# A nanobody against a Photorhabdus penicillin-binding protein

The target is a penicillin-binding protein from Photorhabdus, possibly a single domain of it: MPPLRVTFIPYNSLEDVDDVINNYINENPDVWDEPENNFGIITIIYNGDLTEHELENEVEGILEASVVVEPI

The starting binder is a 123-residue nanobody (VHH): QVQLVETGGGLVQAGGSLRLSCAASGSISSLHLMGWFRQAPGKEREFVATIIVSGGITYYADSVKGRFTISRDNGKNMVYLQMHSLKPEDTAIYYCAAHHARTSRGERGSNYWGQGTQVTVSS

Folding the sequences together gives this model.
Amino acid sequence: MPPLRVTFIPYNSLEDVDDVINNYINENPDVWDEPENNFGIITIIYNGDLTEHELENEVEGILEASVVVEPI
Amino acid sequence: QVQLVETGGGLVQAGGSLRLSCAASGSISSLHLMGWFRQAPGKEREFVATIIVSGGITYYADSVKGRFTISRDNGKNMVYLQMHSLKPEDTAIYYCAAHHARTSRGERGSNYWGQGTQVTVSS
Repeated sequence: MPPLRVTFIPYNSLEDVDDVINNYINENPDVWDEPENNFGIITIIYNGDLTEHELENEVEGILEASVVVEPI
Repeated sequence: QVQLVETGGGLVQAGGSLRLSCAASGSISSLHLMGWFRQAPGKEREFVATIIVSGGITYYADSVKGRFTISRDNGKNMVYLQMHSLKPEDTAIYYCAAHHARTSRGERGSNYWGQGTQVTVSS
């Protein structure tokens, strides 16, 4: 499966984002790359087997943010 | 390389409006994010607004939300910051910024900055 980029766009300023994201990705460290925070937008690369739709459903709600999942 | 050129800065009265423009050129086809930052004298550079290139979704700092609007020209490499209800604390050098997304190999993305444009809001 090609890798997917997950982009979180916060609705409002977020606190403790690093803790929330790192706790989530460390449950499956083999499929997630290290997160980046650029311009207040959080991105993570997914290297597992979920489809775009399945991954969108899986990550929905872990942050107070809009979620975009796209192939890269 | 990406080059960013800001225009539209100047002097404006409190309560006034101003529109900043940023033109991007160079290796721009893979840009993920564009945005605006600002730096007031004696302060650290702070985030103002971001727009996602592919979808147009926007994100704002709390201090400007409801007063500033970031937008992107359709099919062009122009980004705008429309500023309304300006306050003296908005006085700063405003920088256009752009971000190339990292690849699947875990490489870091690249950030690019313009030289800035001065905005001065008088009381």

Residues are numbered sequentially along each chain, without an antibody numbering scheme. Every structure here, and every gain, loss or tie, is a computed estimate rather than a measurement.

The site is a face of strands and the loops beside it. Target Phe39 sits among binder Leu33, Phe37, Phe47, Thr50, Ala97, His99 and Asn111. CDR2 covers target Ile9, Pro10 and Ile41, the framework hydrogen-bonds to the target's Tyr11–Ser13 loop, and CDR3 reaches target Arg5 and the acidic stretch around Glu36.

Each round mutates the best design so far, called the reference, and is compared with it.

## CDR3 and the acidic stretch

Round 1 mutates Ser54 to Thr, Arg102 to Tyr and Arg108 to Val. Ser54 grazes target Glu70, and Arg108 grazes Glu36. Arg102 forms a salt bridge with target Glu36, hydrogen-bonds to the Glu34 and Thr43 backbones and packs against Ile45. In our computational screen, the set is predicted to weaken binding. No reliable pose emerges. Tyrosine cannot keep the salt bridge, a plausible cause, though the mutations are not separated.

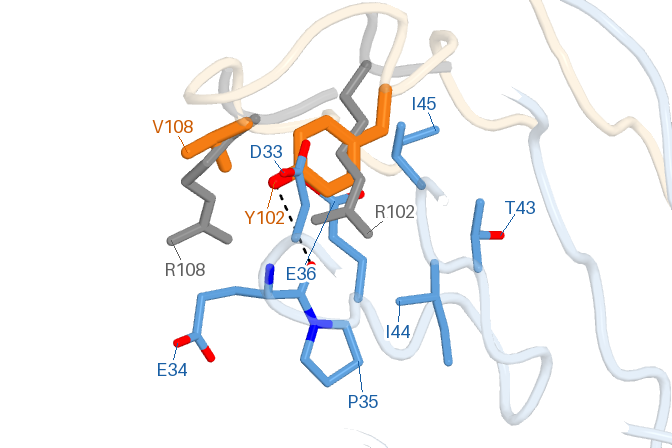
Arg102 to Tyr and Arg108 to Val near target Glu34, Glu36, Thr43 and Ile45, with old side chains gray, new ones orange and target residues blue. Each close-up shows one of several predicted models, with close polar atoms joined by dashes; the text follows the consensus of the predictions, so the two can differ.

Round 2 changes Glu107 to Ser and Ser110 to Ile. The first brushes target Glu36, and the second has no lasting contact. If these are applied, predicted binding goes down. The complex is not modelled with confidence, which such marginal contacts do not explain.

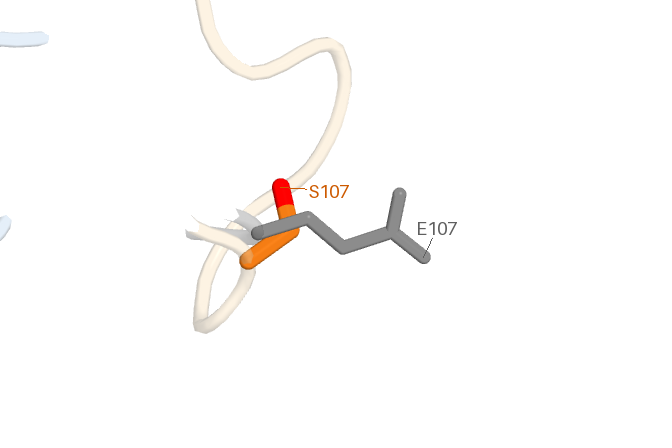
Glu107 to Ser, with no target residue close enough to draw.

Round 3 tries Ala97 to Met and Ala101 to Gln, where the alanines rest against target Phe39 and Arg5 respectively. With this pair, the binder is expected to bind less tightly. Its placement becomes uncertain, perhaps because one or both longer side chains lack room.

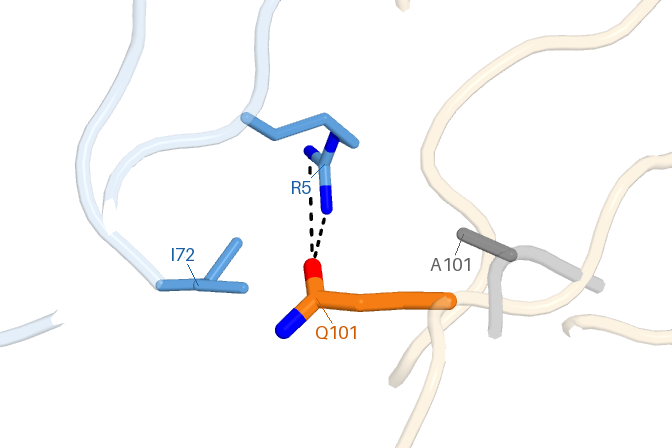
Ala101 to Gln beside target Arg5 and Ile72.

Round 4 combines Leu33 to Tyr, Ala97 to Ser and Arg102 to Asn. CDR1's Leu33 lies against target Asn38, Phe39 and Ile41, Ala97 against Phe39, and Arg102 pairs with Glu36. The screen predicts weaker binding and yields no dependable pose. Losing the charge pair and adding polarity around Phe39 could both contribute.

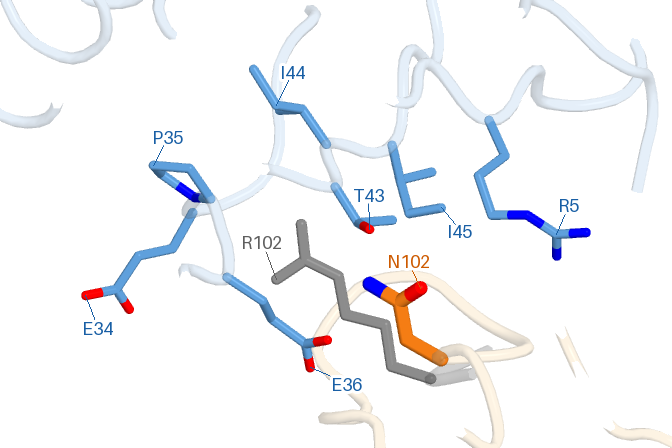
Arg102 to Asn near target Glu34, Glu36, Thr43 and Ile45.

## Around target Phe39 and Ile41

Round 5 mutates Thr50 to His and Tyr59 to Pro in CDR2. Thr50 touches target Phe39 and Ile41 and hydrogen-bonds to the Phe39 backbone, while Tyr59 covers Pro10, Gly40 and Ile41. Once both are applied, predicted binding falls. The pose is unresolved. Proline removes a broad ring and may distort the strand, and histidine may crowd its neighbours.

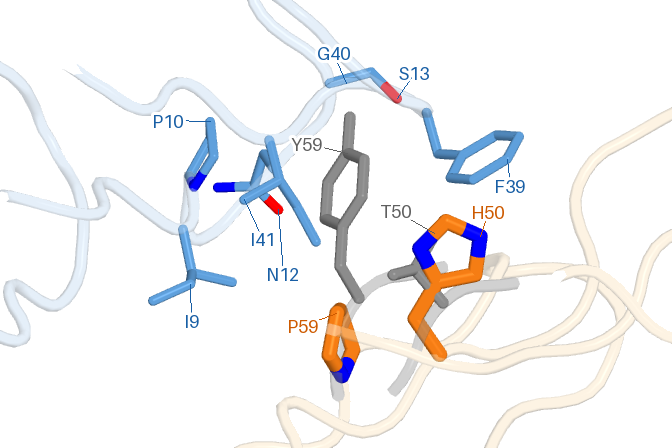
Tyr59 to Pro and Thr50 to His facing target Pro10, Phe39, Gly40 and Ile41.

Round 6 makes Leu33 to Met, Tyr59 to Asp and Gly106 to Phe. Leu33 and Tyr59 both pack against target Ile41, and Gly106 skims Asp33. With these, the binder is expected to hold less tightly. No trustworthy pose results. One suspect is aspartate, which puts a small charged group over a largely nonpolar patch.

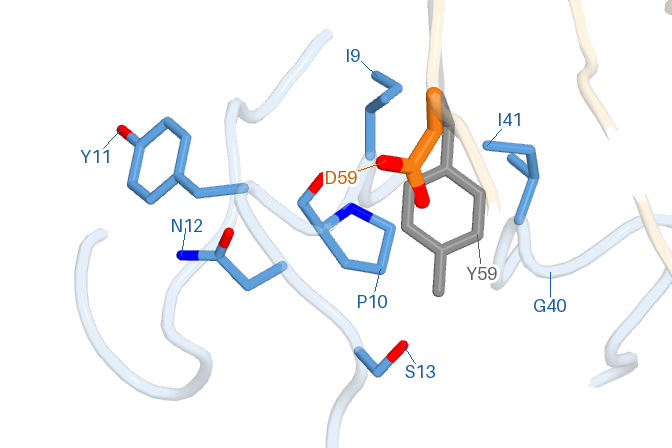
Tyr59 to Asp, overlaid on the reference pose near target Pro10, Gly40 and Ile41.

Round 7 changes Arg108 to Pro and Asn111 to Asp. Arg108 only grazes target Glu36, while Asn111 packs against Phe39. In the screen, the pair is predicted to leave binding about unchanged, so the reference stays. Pro108 has no steady contact, Asp111 just brushes target Asn38 and Phe39, and binder Arg102 loses its bond to the Thr43 backbone. These contacts appear dispensable.

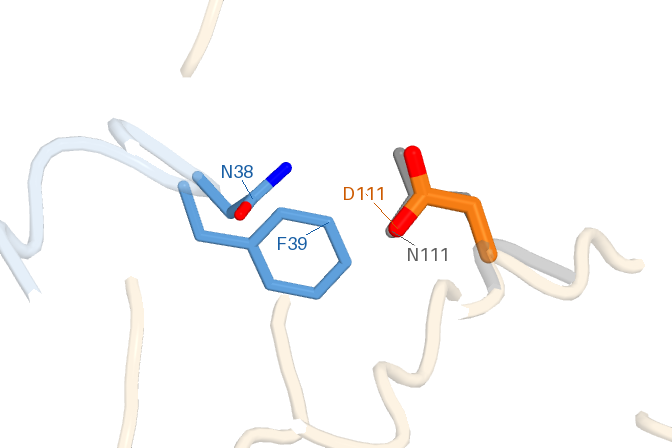
Asn111 to Asp beside target Asn38 and Phe39.

Round 8 tries Leu33 to Glu and Gly35 to Arg in CDR1. Leu33 packs against target Asn38, Phe39 and Ile41, and Gly35 is just within reach of Phe39. If both are made, predicted binding drops. There is no convincing pose, probably because charges are costly to bury around a phenyl ring.

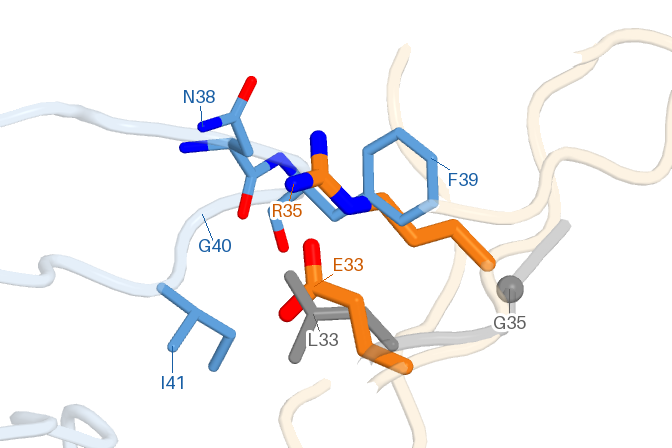
Leu33 to Glu and Gly35 to Arg, overlaid on the reference pose near target Asn38, Phe39 and Ile41.

## CDR2 and the CDR3 rim

Round 9 mutates Arg105 to Glu and Arg108 to Tyr, residues that lightly touch target Asp33 and Glu36 respectively. With this pair, the binder is expected to bind less tightly. The pose is again uncertain. Glu105 may be repelled by the target's acidic loop.

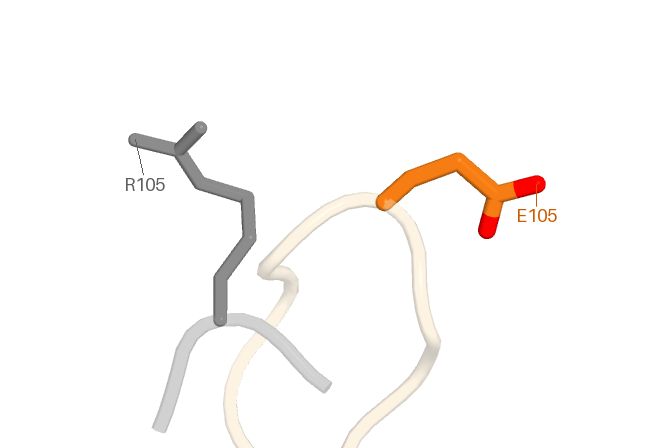
Arg105 to Glu, overlaid on the reference pose, with no target residue close enough to draw.

Round 10 combines Ile57 to Leu, Arg108 to Glu and Gly109 to Ser. Ile57 packs against target Ile9, Arg108 grazes Glu36, and the Gly109 backbone hydrogen-bonds to Glu36. The screen predicts stronger binding, and all three mutations enter the reference. Leu57 keeps the Ile9 contact, Glu108 has no steady partner and Ser109 only brushes Glu36. Binder Arg102 loses its Glu36 packing and its bonds to the target backbone. Leucine may fit Ile9 better, but the contacts do not account for the gain.

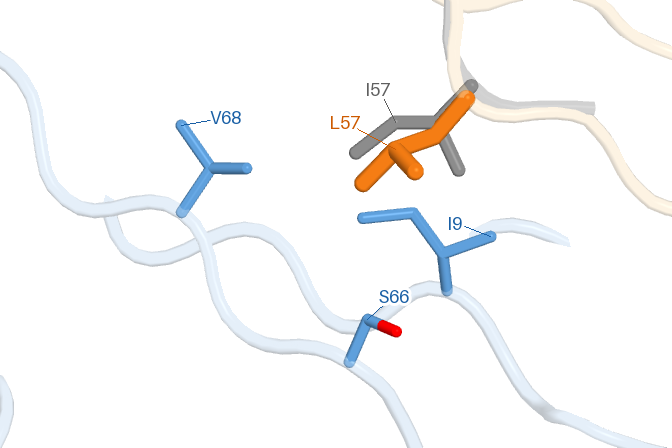
Ile57 to Leu beside target Ile9, Ser66 and Val68.

Round 11 makes Ser54 to Thr and Thr103 to Ala. Ser54 skims target Glu70, and Thr103 has no regular partner. If these are applied, predicted binding goes down. Thr54 still skims Glu70, and Ala103 grazes target Pro3 and Ile72. Binder Arg102 and Arg105 actually gain contacts, so the cause is unclear.

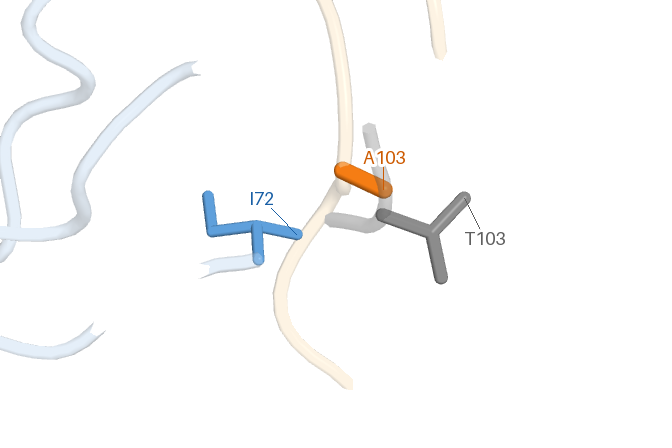
Thr103 to Ala near target Ile72.

Round 12 changes Ile52 to Leu and Ser110 to Ile. Ile52 packs against target Ile9 and Ile41, while Ser110 makes no steady contact. With both, the binder is expected to bind more tightly, and this becomes the reference. Leu52 shifts to target Val68, and Ile110 has no lasting contact. Binder Tyr59 and Lys65 gain hydrogen bonds to the target backbone at Leu14 and Asn12, while Thr50 and Asp62 lose theirs. Leucine's different branching may let CDR2 settle better, though it is not tested alone.

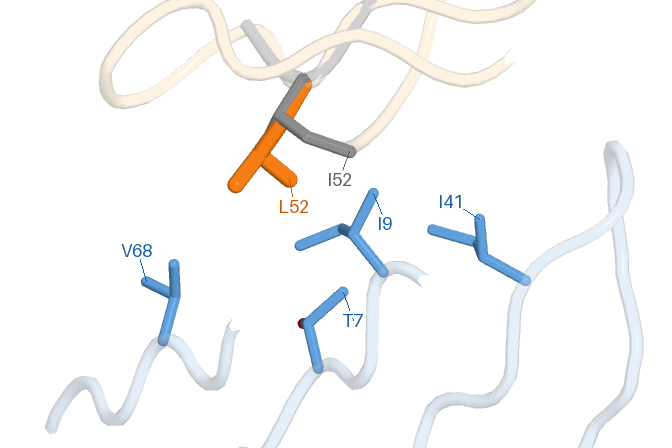
Ile52 to Leu among target Thr7, Ile9, Ile41 and Val68.

## The centre of the interface and its borders

Round 13 tries Tyr59 to Trp and Ala98 to Phe. Tyr59 now covers target Pro10, Ser13, Gly40 and Ile41 and bonds to the Leu14 backbone, while Ala98 grazes Phe39. In the screen, the pair is predicted to weaken binding sharply. Trp59 packs against target Ile9, Pro10 and Ile41 but gives up Ser13, Gly40 and Leu14, and Phe98 finds no steady partner. Tyrosine's shape and hydroxyl may matter more than ring size, although Phe98 could also disturb the binder.

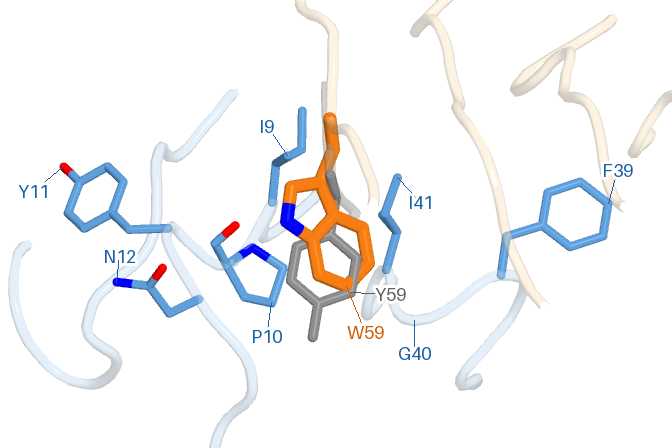
Tyr59 to Trp near target Ile9, Pro10, Asn12 and Ile41.

Round 14 mutates Thr50 to Lys and Arg102 to Phe. Thr50 rests against target Phe39, and Arg102 bonds to the Glu34 backbone and pairs with Glu36. When both are applied, predicted binding falls steeply. No credible pose remains. The pair likely buries a charge near Phe39 while removing one that complements Glu36.

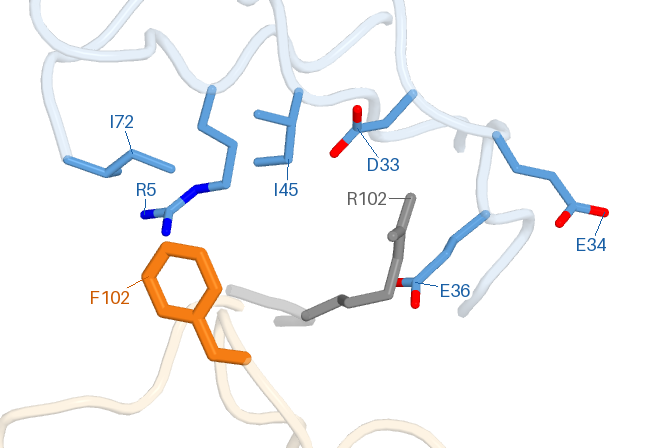
Arg102 to Phe, overlaid on the reference pose near target Asp33, Glu34, Glu36 and Ile45.

Round 15 makes His32 to Phe and His99 to Asp. His32 packs against target Arg5 and Thr43 and hydrogen-bonds to Thr7, and His99 lies against Asn38 and Phe39. With these, the binder is expected to bind less tightly. Phe32 touches Arg5 and Thr7 without the hydrogen bond, while Asp99 bonds to Asn38 and still touches Phe39. Binder Leu52 loses target Val68. The missing Thr7 bond, or an acid beside Phe39, may outweigh new contacts from binder Arg102 and Arg105.

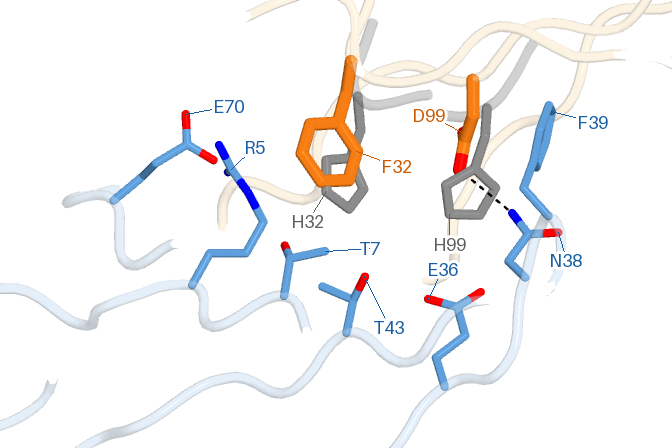
His32 to Phe and His99 to Asp near target Arg5, Thr7, Asn38 and Phe39.

Round 16 changes His100 to Arg and Glu107 to Ser, neither of which steadily touches the target. The screen predicts stronger binding, and both are carried forward. The new residues also lack lasting contacts, but binder Arg102 gains target Ile45, and Arg105 gains Asp33 and a bond to the Asp30 backbone. A more positive CDR3 may suit this acidic surface. Ser107 and Ile110, unfavorable together in round 2, are now both in the reference, so their effect seems to depend on context.

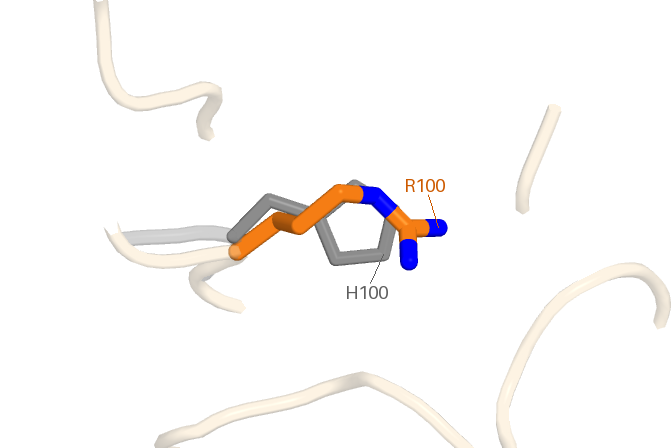
His100 to Arg, with no target residue close enough to draw.

Round 17 tries Gly35 to Trp and Gly55 to Ala. Gly35 scarcely reaches target Phe39, and Gly55 has no steady contact. If both are applied, predicted binding goes up, and the reference takes them on. Trp35 packs against target Asn38 and Phe39, as binder Leu33, Thr50 and Ala97 lose touch with Phe39. Ala55 grazes target Val68, Leu52 adds Thr7 and Ile9, and Ser54 bonds to Glu70. The indole probably fills space beside Phe39 without the charge that arginine brings in round 8, though Ala55 may share the credit.

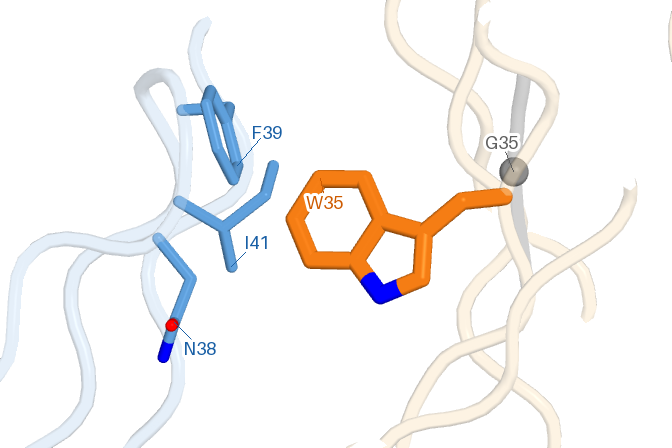
Gly35 to Trp beside target Asn38, Phe39 and Ile41.

Round 18 mutates Tyr59 to Met and Thr103 to Glu. Tyr59 spans target Pro10, Asn12, Ser13, Gly40 and Ile41, and Thr103 now rests against Ile72. With this pair, the binder is expected to bind far less tightly. Met59 keeps only Pro10 and Ile41, while Glu103 stays on Ile72. Binder Asp62, Lys65 and Arg105 lose bonds to target Ser13, Tyr11 and Trp32 respectively. Tyrosine may help seat the framework, and the added acid may also clash with the target's charge.

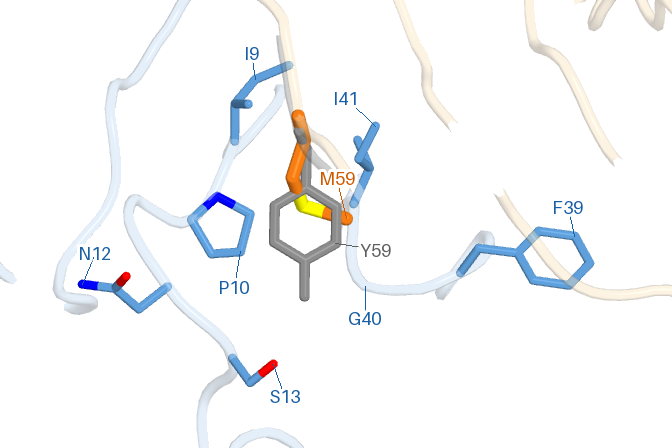
Tyr59 to Met near target Pro10, Asn12, Ser13, Gly40 and Ile41.

## What the target favors

The best design comes from round 17 and carries the mutations of rounds 10, 12, 16 and 17. It is predicted to bind far better than the start, with a confidently modelled interface.

Its sequence is: QVQLVETGGGLVQAGGSLRLSCAASGSISSLHLMWWFRQAPGKEREFVATILVSAGLTYYADSVKGRFTISRDNGKNMVYLQMHSLKPEDTAIYYCAAHRARTSRGSESINYWGQGTQVTVSS

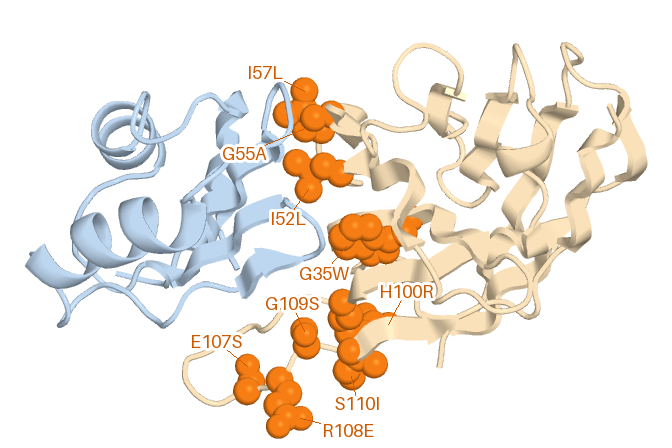
The whole final complex, with the target pale blue, the binder pale orange and side chains that differ from the start as orange spheres.

Mutations always come in groups here, so each preference is an inference. The predictions favor aromatic packing around target Phe39, from binder Trp35, Phe37 and Phe47. They favor aliphatic cover for target Ile9, Ile41 and Val68, from binder Leu33, Leu52 and Leu57, with a compact Thr50 alongside. Binder Tyr59 links this patch to the target loop held by Asp62 and Lys65, and every variant that replaces it fares worse.

At the borders, the predictions favor polar partners: binder His32 for target Thr7, His99 for Asn38 and Ser54 for Glu70. The acidic stretch suits arginine, with binder Arg102 paired to target Glu36 and Arg105 to Asp33. Binder position 108 is more permissive.

The predictions argue against charges near target Phe39 at binder positions 33, 35, 50 and 99, against replacing Tyr59, and against giving up Arg102 or reversing the charge of Arg105.